Engineer: The target is the HPr(Ser) kinase/phosphorylase N-terminal domain-containing protein from Dictyoglomus: MKAREIVALINGEVLAGEHLLDEIDIKRGFSADLMSDVLSLVECKNKDVVLITGITNPQIIRTAEMLDIPMVIVARGKIVPEETINLAKEKNIVLVRTKHIVFVVSGILYKNGIEGAVRIKGEGTNS

The starting nanobody, numbered sequentially rather than by an antibody scheme, is: ELQLVESGGGLVQAGGSLTVSCAASGFTSPPIIMGWSRQAPGKERELVAAISRSGRASYADTVKGRFTISRDNAKNTLYLQMNSLKPEDTAMYYCAALVLSLDGERPFLELYWGQGTQVTVSG

Structure prediction before any mutation:
Amino acid sequence: MKAREIVALINGEVLAGEHLLDEIDIKRGFSADLMSDVLSLVECKNKDVVLITGITNPQIIRTAEMLDIPMVIVARGKIVPEETINLAKEKNIVLVRTKHIVFVVSGILYKNGIEGAVRIKGEGTNS
Amino acid sequence: ELQLVESGGGLVQAGGSLTVSCAASGFTSPPIIMGWSRQAPGKERELVAAISRSGRASYADTVKGRFTISRDNAKNTLYLQMNSLKPEDTAMYYCAALVLSLDGERPFLELYWGQGTQVTVSG
């Protein structure tokens, strides 16, 4: 699913990375409101992952950059500081805001074929 | 001053092996995540291997089974052992560290990058 299609489904406002909306293909999602939970996603195949979060500070963009996460959705219509927006622009990370809460965003994406980014070890994976 | 310095890059024939290293200095606590990203000319940067503070490693599918990441806390050094190298592995290899820091009493994360070391695989 292209990032542009996701923005439409969640009635999102694009804050950064508008030029990338047709370049990024999302297949998996990860929802977290704590940095400790985001940091537990130590995987190297995150280029098709969208991070859905209530975190608005630049930390979330630095984490996404390290993990090669191309898209971040900020839930609950939270105000995103300009420094976070500017960092996302600098690092070519799509940053979107939506009024939906995290659960609703996750539900919309699941209904549309987006999978969970992390699997429980041993559930038919090649781990 | 926090610094990451890569070394060990070079020219290697297809099928060969190479180890790149990253010396970390000035860190007051172990980084939460360390990793290796690579970038070939005209291509997007990709994270090829990452290792947590507890030693849990993850690999990109393109290198899984061929590359091994490790860290030596006593030497404060990150390693990437690369086996069965292919011309497609040709890239600049960057060390990265995600560090938990404090701004007063508030924790925040900082991302540090090294300067990179070139790995060239010829057929």
């Amino acid at each position: 699913m292209k990032a542009r299609e996701i923005v439409a489904l969640i009635n999102g406002e694009v804050l950064a990375g508008e030029h990338l909306l047709d370049e990024i293909d999302i297949k998996r999602g990860f929802s977290a409101d704590l940095m400790s939970d985001v940091l537990s996603l130590v995987e190297c195949k995150n280029k098709d992952v969208v991070l859905i979060t209530g975190i608005t500070n630049p930390q979330i963009i630095r984490t996404a950059e390290m993990l090669d996460i191309p898209m971040v959705i900020v839930a609950r219509g939270k105000i995103v500081p300009e420094e976070t927006i500017n960092l996302a622009k600098e690092k070519n990370i799509v940053l979107v805001r939506t009024k939906h809460i995290v659960f609703v965003v996750s539900g919309i994406l699941y209904k549309n074929g987006i999978e969970g980014a992390v699997r429980i070890k041993g559930e038919g994976t090649n781990s | 001053e926090l610094q990451l310095v890569e070394s060990g890059g070079g020219l290697v024939q297809a099928g060969g092996s190479l180890t790149v290293s990253c010396a970390a200095s000035g860190f007051t606590s172990p980084p939460i995540i360390m990793g290796w990203s690579r970038q070939a000319p005209g291509k997007e940067r990709e994270l090829v291997a990452a290792i947590s503070r507890s030693g849990r490693a993850s690999y990109a599918d393109t290198v899984k089974g061929r590359f091994t990441i490790s860290r030596d806390n006593a030497k404060n050094t990150l390693y990437l052992q690369m086996n069965s190298l292919k011309p497609e592995d040709t890239a600049m290899y960057y060390c990265a560290a995600l560090v938990l820091s404090l701004d007063g009493e508030r924790p925040f994360l900082e991302l540090y990058w090294g300067q990179g070391t070139q790995v060239t695989v010829s057929g």

Analyst: All structures and binding effects here are computed predictions, not laboratory measurements.

Engineer: Is the nanobody predicted to bind better with M34→E in CDR1?

Analyst: Yes, better, and this mutant becomes the working design. Methionine and glutamate both only graze the target's M66, so the local contact doesn't explain the gain. Elsewhere, binder R56 gains a hydrogen bond to the backbone of target S40, which suggests an indirect effect.

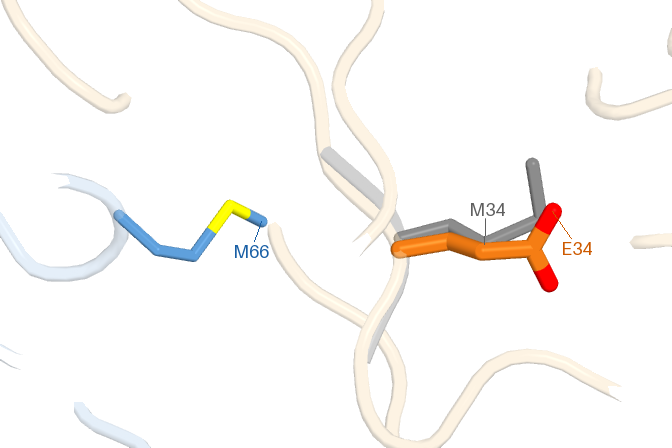
M34→E beside target M66, with the old side chain gray, the new one orange and the target blue. Dashes in these pictures mark polar contacts in a single prediction; a bond that most other predictions lack is treated as absent in the text.

Engineer: Which direction does predicted binding move with Y59→I in CDR2 and L109→E in CDR3?

Analyst: Downward, so neither swap stays. Binder position 59 loses its faint contact with target C44, and neighboring S58 loses its hydrogen bond to that residue's backbone. E109 rests against target Q59 as the leucine did. Either the loosened CDR2 or the added charge could be responsible.

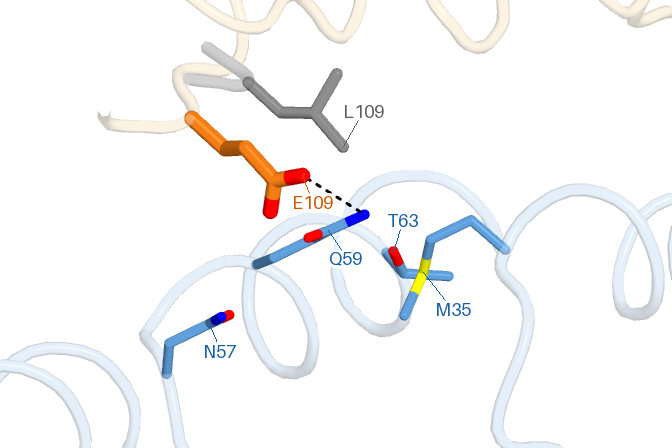
L109→E with target M35, N57, Q59 and T63.

Engineer: Is R106→P with L109→V, both in CDR3, an upgrade over the working design?

Analyst: Yes, it's a predicted upgrade, and both swaps carry forward. V109 still lies against target Q59 and adds a backbone hydrogen bond to it, while binder R56 loses its bond to target S40. Position 106 has no stable target contact either way. The smaller valine may let the backbone approach, and proline may stiffen the loop, but their contributions can't be separated.

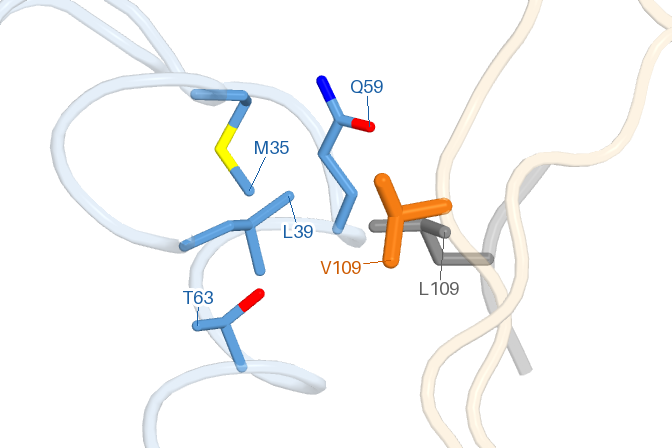
L109→V with target M35, L39, Q59 and T63.

Engineer: Assume L111→S is introduced in CDR3. Is binding predicted to drop?

Analyst: Yes, it's predicted to drop sharply, so L111 stays. Leucine lies across target R62, E65 and M66, whereas serine reaches only R62. Binder W113 also trades its hydrogen bond to target E65 for contact with M66. Binder L98 and V109 gain contacts with target L39 and M35, respectively, but these apparently can't replace leucine's nonpolar coverage.

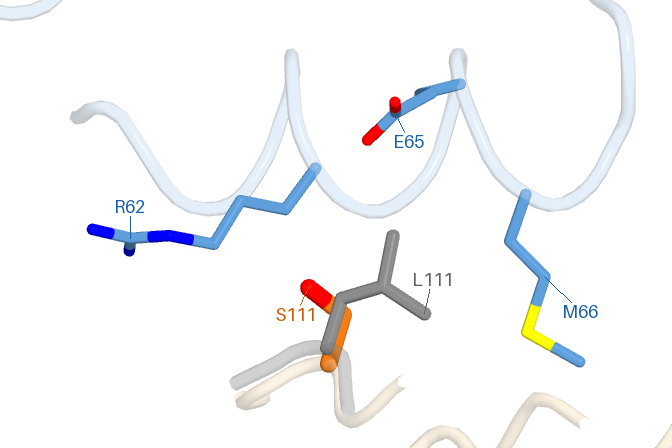
L111→S with target R62, E65 and M66.

Engineer: Is the nanobody expected to bind better with S58→R in CDR2?

Analyst: No, far worse, and the swap is discarded. Serine nestles against target V42 and E43, hydrogen bonding to E43 and the backbone of C44. The arginine mutant can't be placed reliably on the target, so its contacts are unknown. A long side chain plausibly can't fit where a small hydroxyl reaches the backbone.

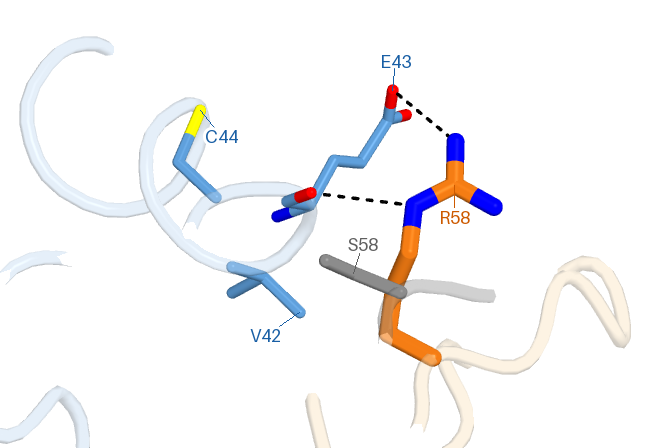
S58→R with target V42, E43 and C44.

Engineer: Which way does computed binding move with P107→S in CDR3?

Analyst: Upward, and S107 joins the working design. Proline has no lasting contact with the target, and serine only brushes its Q59. That hardly explains the gain, though releasing proline's backbone constraint may let the loop settle more comfortably.

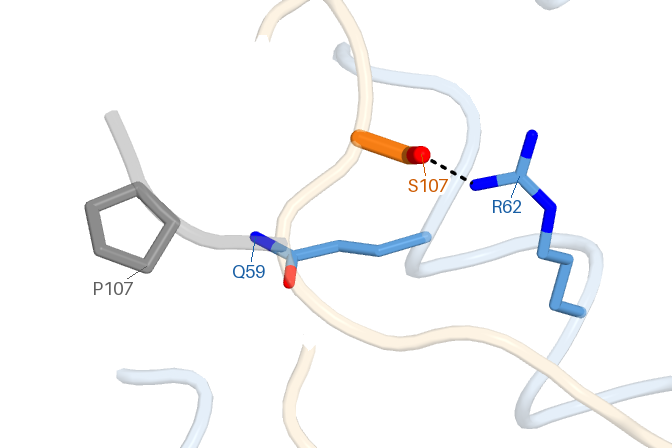
P107→S near target Q59 and R62, with the old binder laid onto the new pose.

Engineer: Is R56→T in CDR2 an upgrade for predicted binding?

Analyst: No, it's a sideways move, so R56 remains. Arginine leans on target I120, while the shorter threonine just skims target V42. Binder V109 gains contact with target M35, and binder R45 loses its hydrogen bond to the target's E65 backbone and its salt bridge with D68. Those interactions seem either dispensable or offset here.

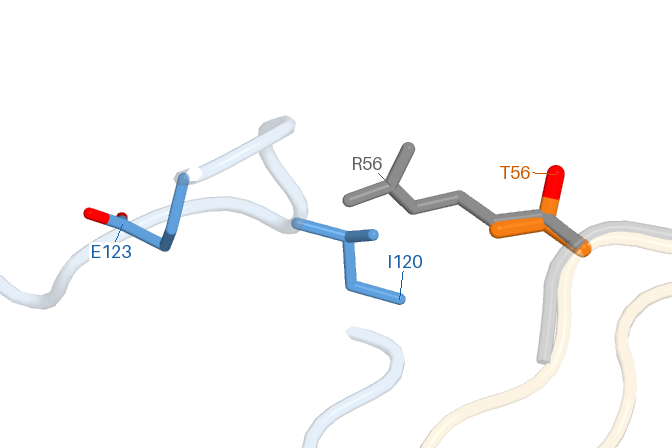
R56→T with target I120 and E123.

Engineer: Suppose S58→M goes into CDR2. Is binding predicted to fall?

Analyst: Yes, it's predicted to fall steeply, so serine stays. S58 sits against target V42 and E43 and bonds to the C44 backbone, while the mutant has no dependable placement. Methionine is uncharged, so arginine's charge can't be the whole problem at this position. Extra bulk or the missing hydroxyl would fit both results.

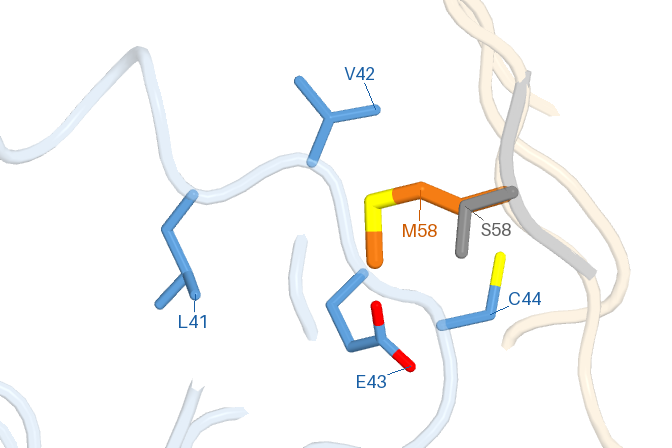
S58→M laid onto the earlier design's pose, with target L41, V42, E43 and C44.

Engineer: Does L98→I in CDR3 give better predicted binding?

Analyst: No, much worse, and L98 is retained. Leucine fits against target T63 and M66, but with isoleucine the binding arrangement becomes uncertain. The side chains are equal in size and both hydrophobic, which points to shape: isoleucine branches closer to the backbone.

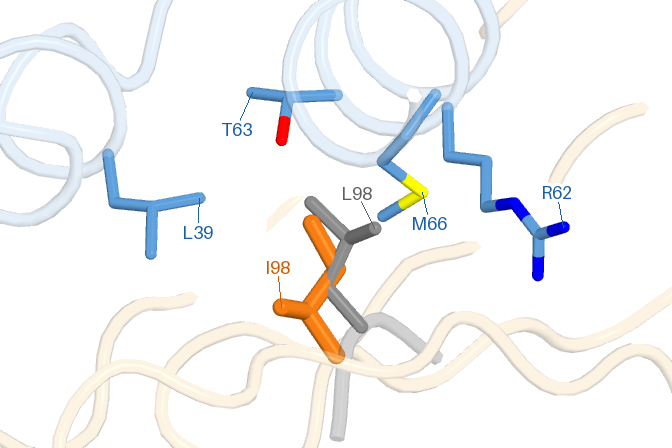
L98→I with target L39, R62, T63 and M66.

Engineer: Where does modelled binding go with P106→K and V109→H in CDR3?

Analyst: Far downward, so neither is kept. Position 106 still doesn't engage the target. H109 keeps valine's contact with target Q59 and backbone bond to R62, touches M35, and hydrogen bonds to Q59 in place of the earlier backbone bond. Elsewhere, binder R45 loses its links to target E65 and D68, and binder S58 loses contact with target E43. A bulkier ring or a looser loop might disturb the wider fit, but neither swap is isolated.

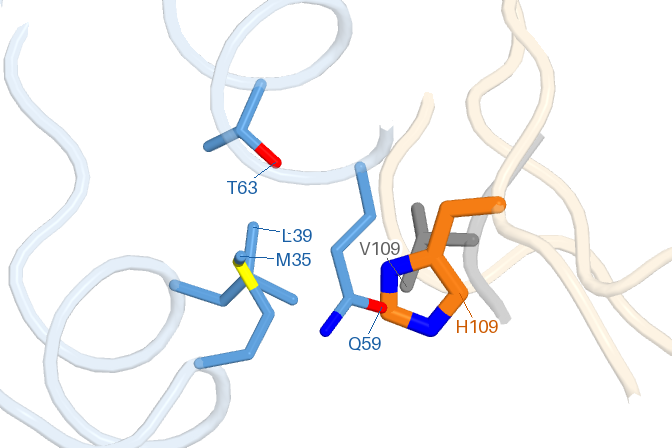
V109→H with target M35, L39, Q59 and T63.

Engineer: Is L98→W in CDR3 an upgrade over the working design?

Analyst: No, it's a large predicted downgrade, so leucine stays. No trustworthy arrangement emerges to show what replaces its contacts with target T63 and M66. Tryptophan is probably too bulky, and together with isoleucine it suggests that hydrophobicity alone isn't enough here.

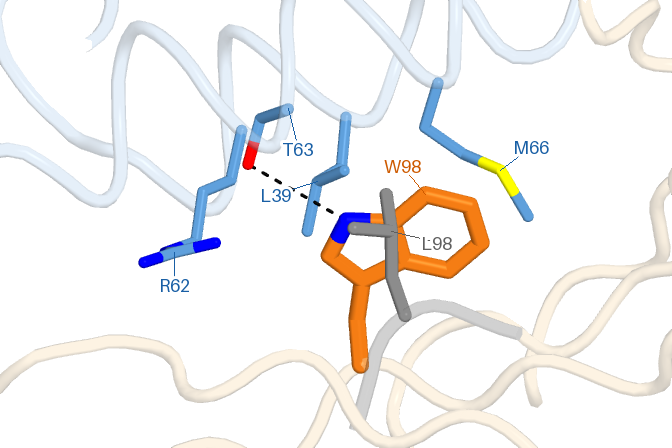
L98→W with target L39, R62, T63 and M66.

Engineer: Assume CDR3 takes both L98→S and V109→T. Is binding expected to drop?

Analyst: Yes, it's expected to drop a long way, and both are set aside. The mutant's position on the target is unresolved. Serine probably can't fill leucine's place against target T63 and M66. Threonine keeps valine's shape but adds a hydroxyl near target Q59. The other swaps at 98 make serine a suspect, without clearing threonine.

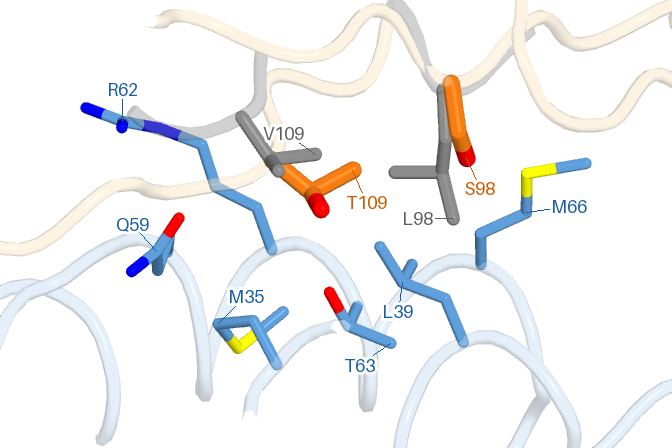
V109→T and L98→S laid onto the earlier design's pose, with target M35, L39, Q59, R62, T63 and M66.

Engineer: Is the nanobody predicted to bind better with V109→F and L111→K in CDR3?

Analyst: No, far worse, leaving the working design unchanged. The new contacts can't be assigned with confidence. Phenylalanine may crowd the spot where V109 makes backbone bonds to target Q59 and R62. Lysine puts a positive charge where leucine covers target R62, E65 and M66. It could pair with E65, but may suit the arginine and methionine poorly. Either swap could account for the loss.

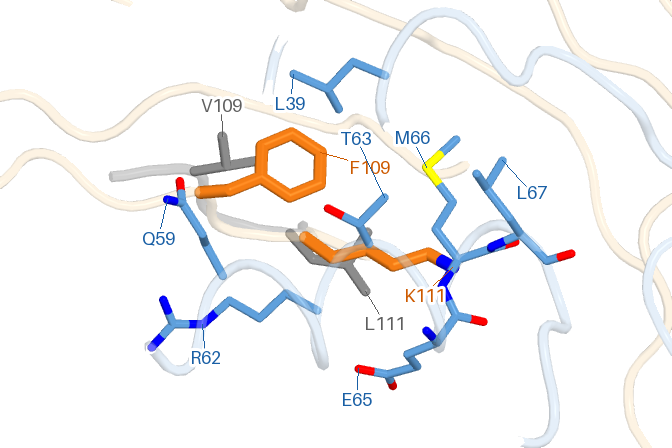
V109→F and L111→K laid onto the earlier design's pose, with target residues including Q59, R62, E65 and M66.

Engineer: Which direction does predicted binding take with I33→L in CDR1?

Analyst: Sharply downward, so I33 stays. Isoleucine meets a hydrophobic patch formed by target L39, V42 and M66, while the leucine mutant finds no convincing fit. Branching again seems to matter, with the opposite preference to binder position 98.

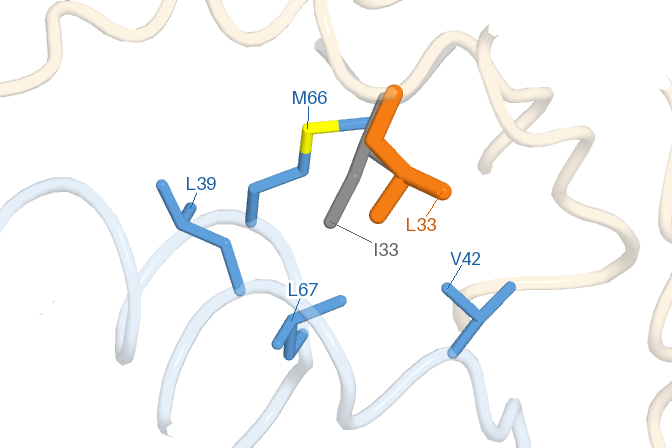
I33→L laid onto the earlier design's pose, with target L39, V42, M66 and L67.

Engineer: Is G35→S in CDR1 an upgrade?

Analyst: No, it's a major downgrade in predicted binding, and glycine remains. Both residues only skim target M66, but with serine, binder A96 loses its contact with M66 and binder R45 loses its links to target E65 and D68. Even a small side chain may crowd this spot and displace its neighbors.

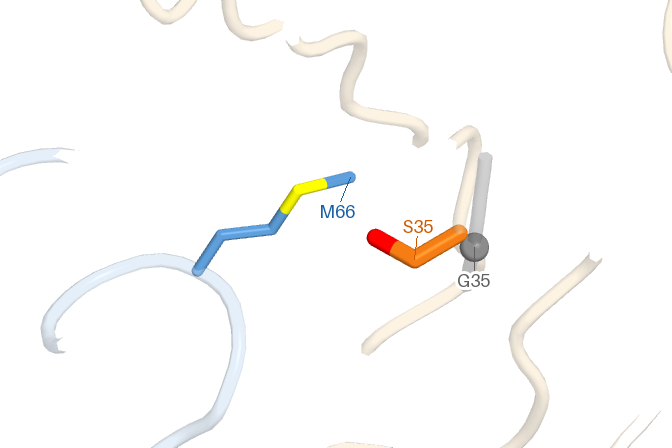
G35→S beside target M66.

Engineer: Suppose E34→F is introduced in CDR1. Is binding predicted to drop?

Analyst: Yes, it's predicted to drop heavily, so E34 stays. Contact with target M66 is marginal before and after, but the nanobody shifts on the target. Binder R45 loses its bonds to target E65 and D68, and binder V109 its backbone bond to target R62. A rigid ring may alter the nanobody's own packing in a way that flexible methionine and glutamate don't.

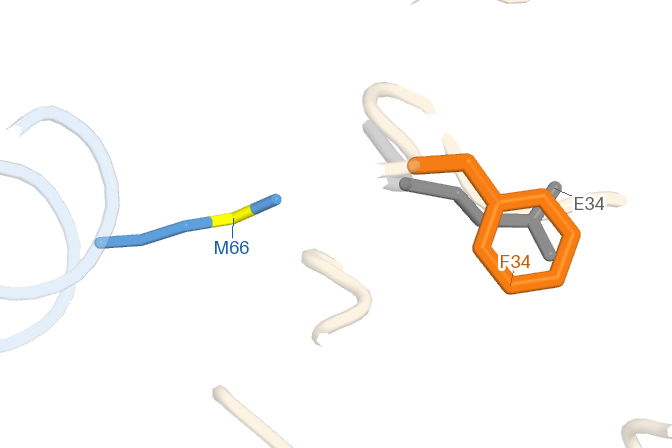
E34→F beside target M66.

Engineer: Which design comes out best overall?

Analyst: The one carrying M34→E, R106→P, P107→S and L109→V. It is predicted to bind far better than the start, with moderate confidence in the modelled interface. Its sequence is: ELQLVESGGGLVQAGGSLTVSCAASGFTSPPIIEGWSRQAPGKERELVAAISRSGRASYADTVKGRFTISRDNAKNTLYLQMNSLKPEDTAMYYCAALVLSLDGEPSFVELYWGQGTQVTVSG

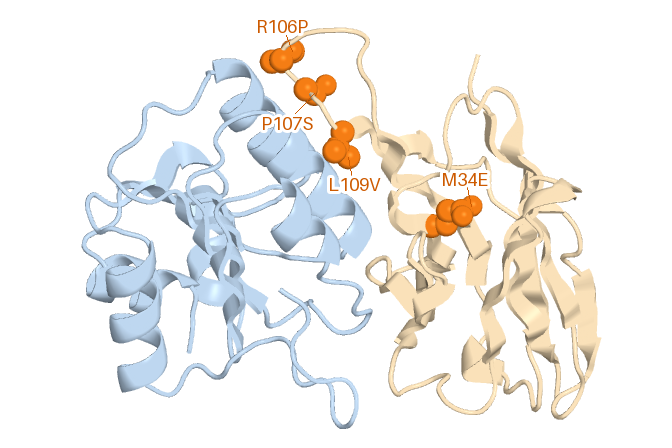
The whole final complex, with the target pale blue, the binder pale orange and side chains that differ from the start as orange spheres.

Engineer: What does this target want from a binder?

Analyst: The predictions favor closely fitted nonpolar side chains around the target's helical M66: isoleucine at binder position 33 and leucines at 98 and 111, with glycine at 35 apparently leaving room. Binder position 58 favors a small serine that can hydrogen bond to the target's C44 backbone. Valine at 109 accommodates backbone bonds to target Q59 and R62, though it is never changed alone. Binder E34 and S107 help despite little direct contact.

Around that core, binder E44, R45, D61 and E110 form modelled salt bridges with target K47, D68, K45 and R62, respectively. Their individual worth is untested, and the R45 bridge disappears in one mutant without a net predicted cost.

The predictions argue against long side chains at binder position 58, serine at 111, aromatic bulk at 34 or 98, and even a small addition at 35. They also warn against treating leucine and isoleucine as interchangeable, since this surface appears to select for shape as well as hydrophobicity.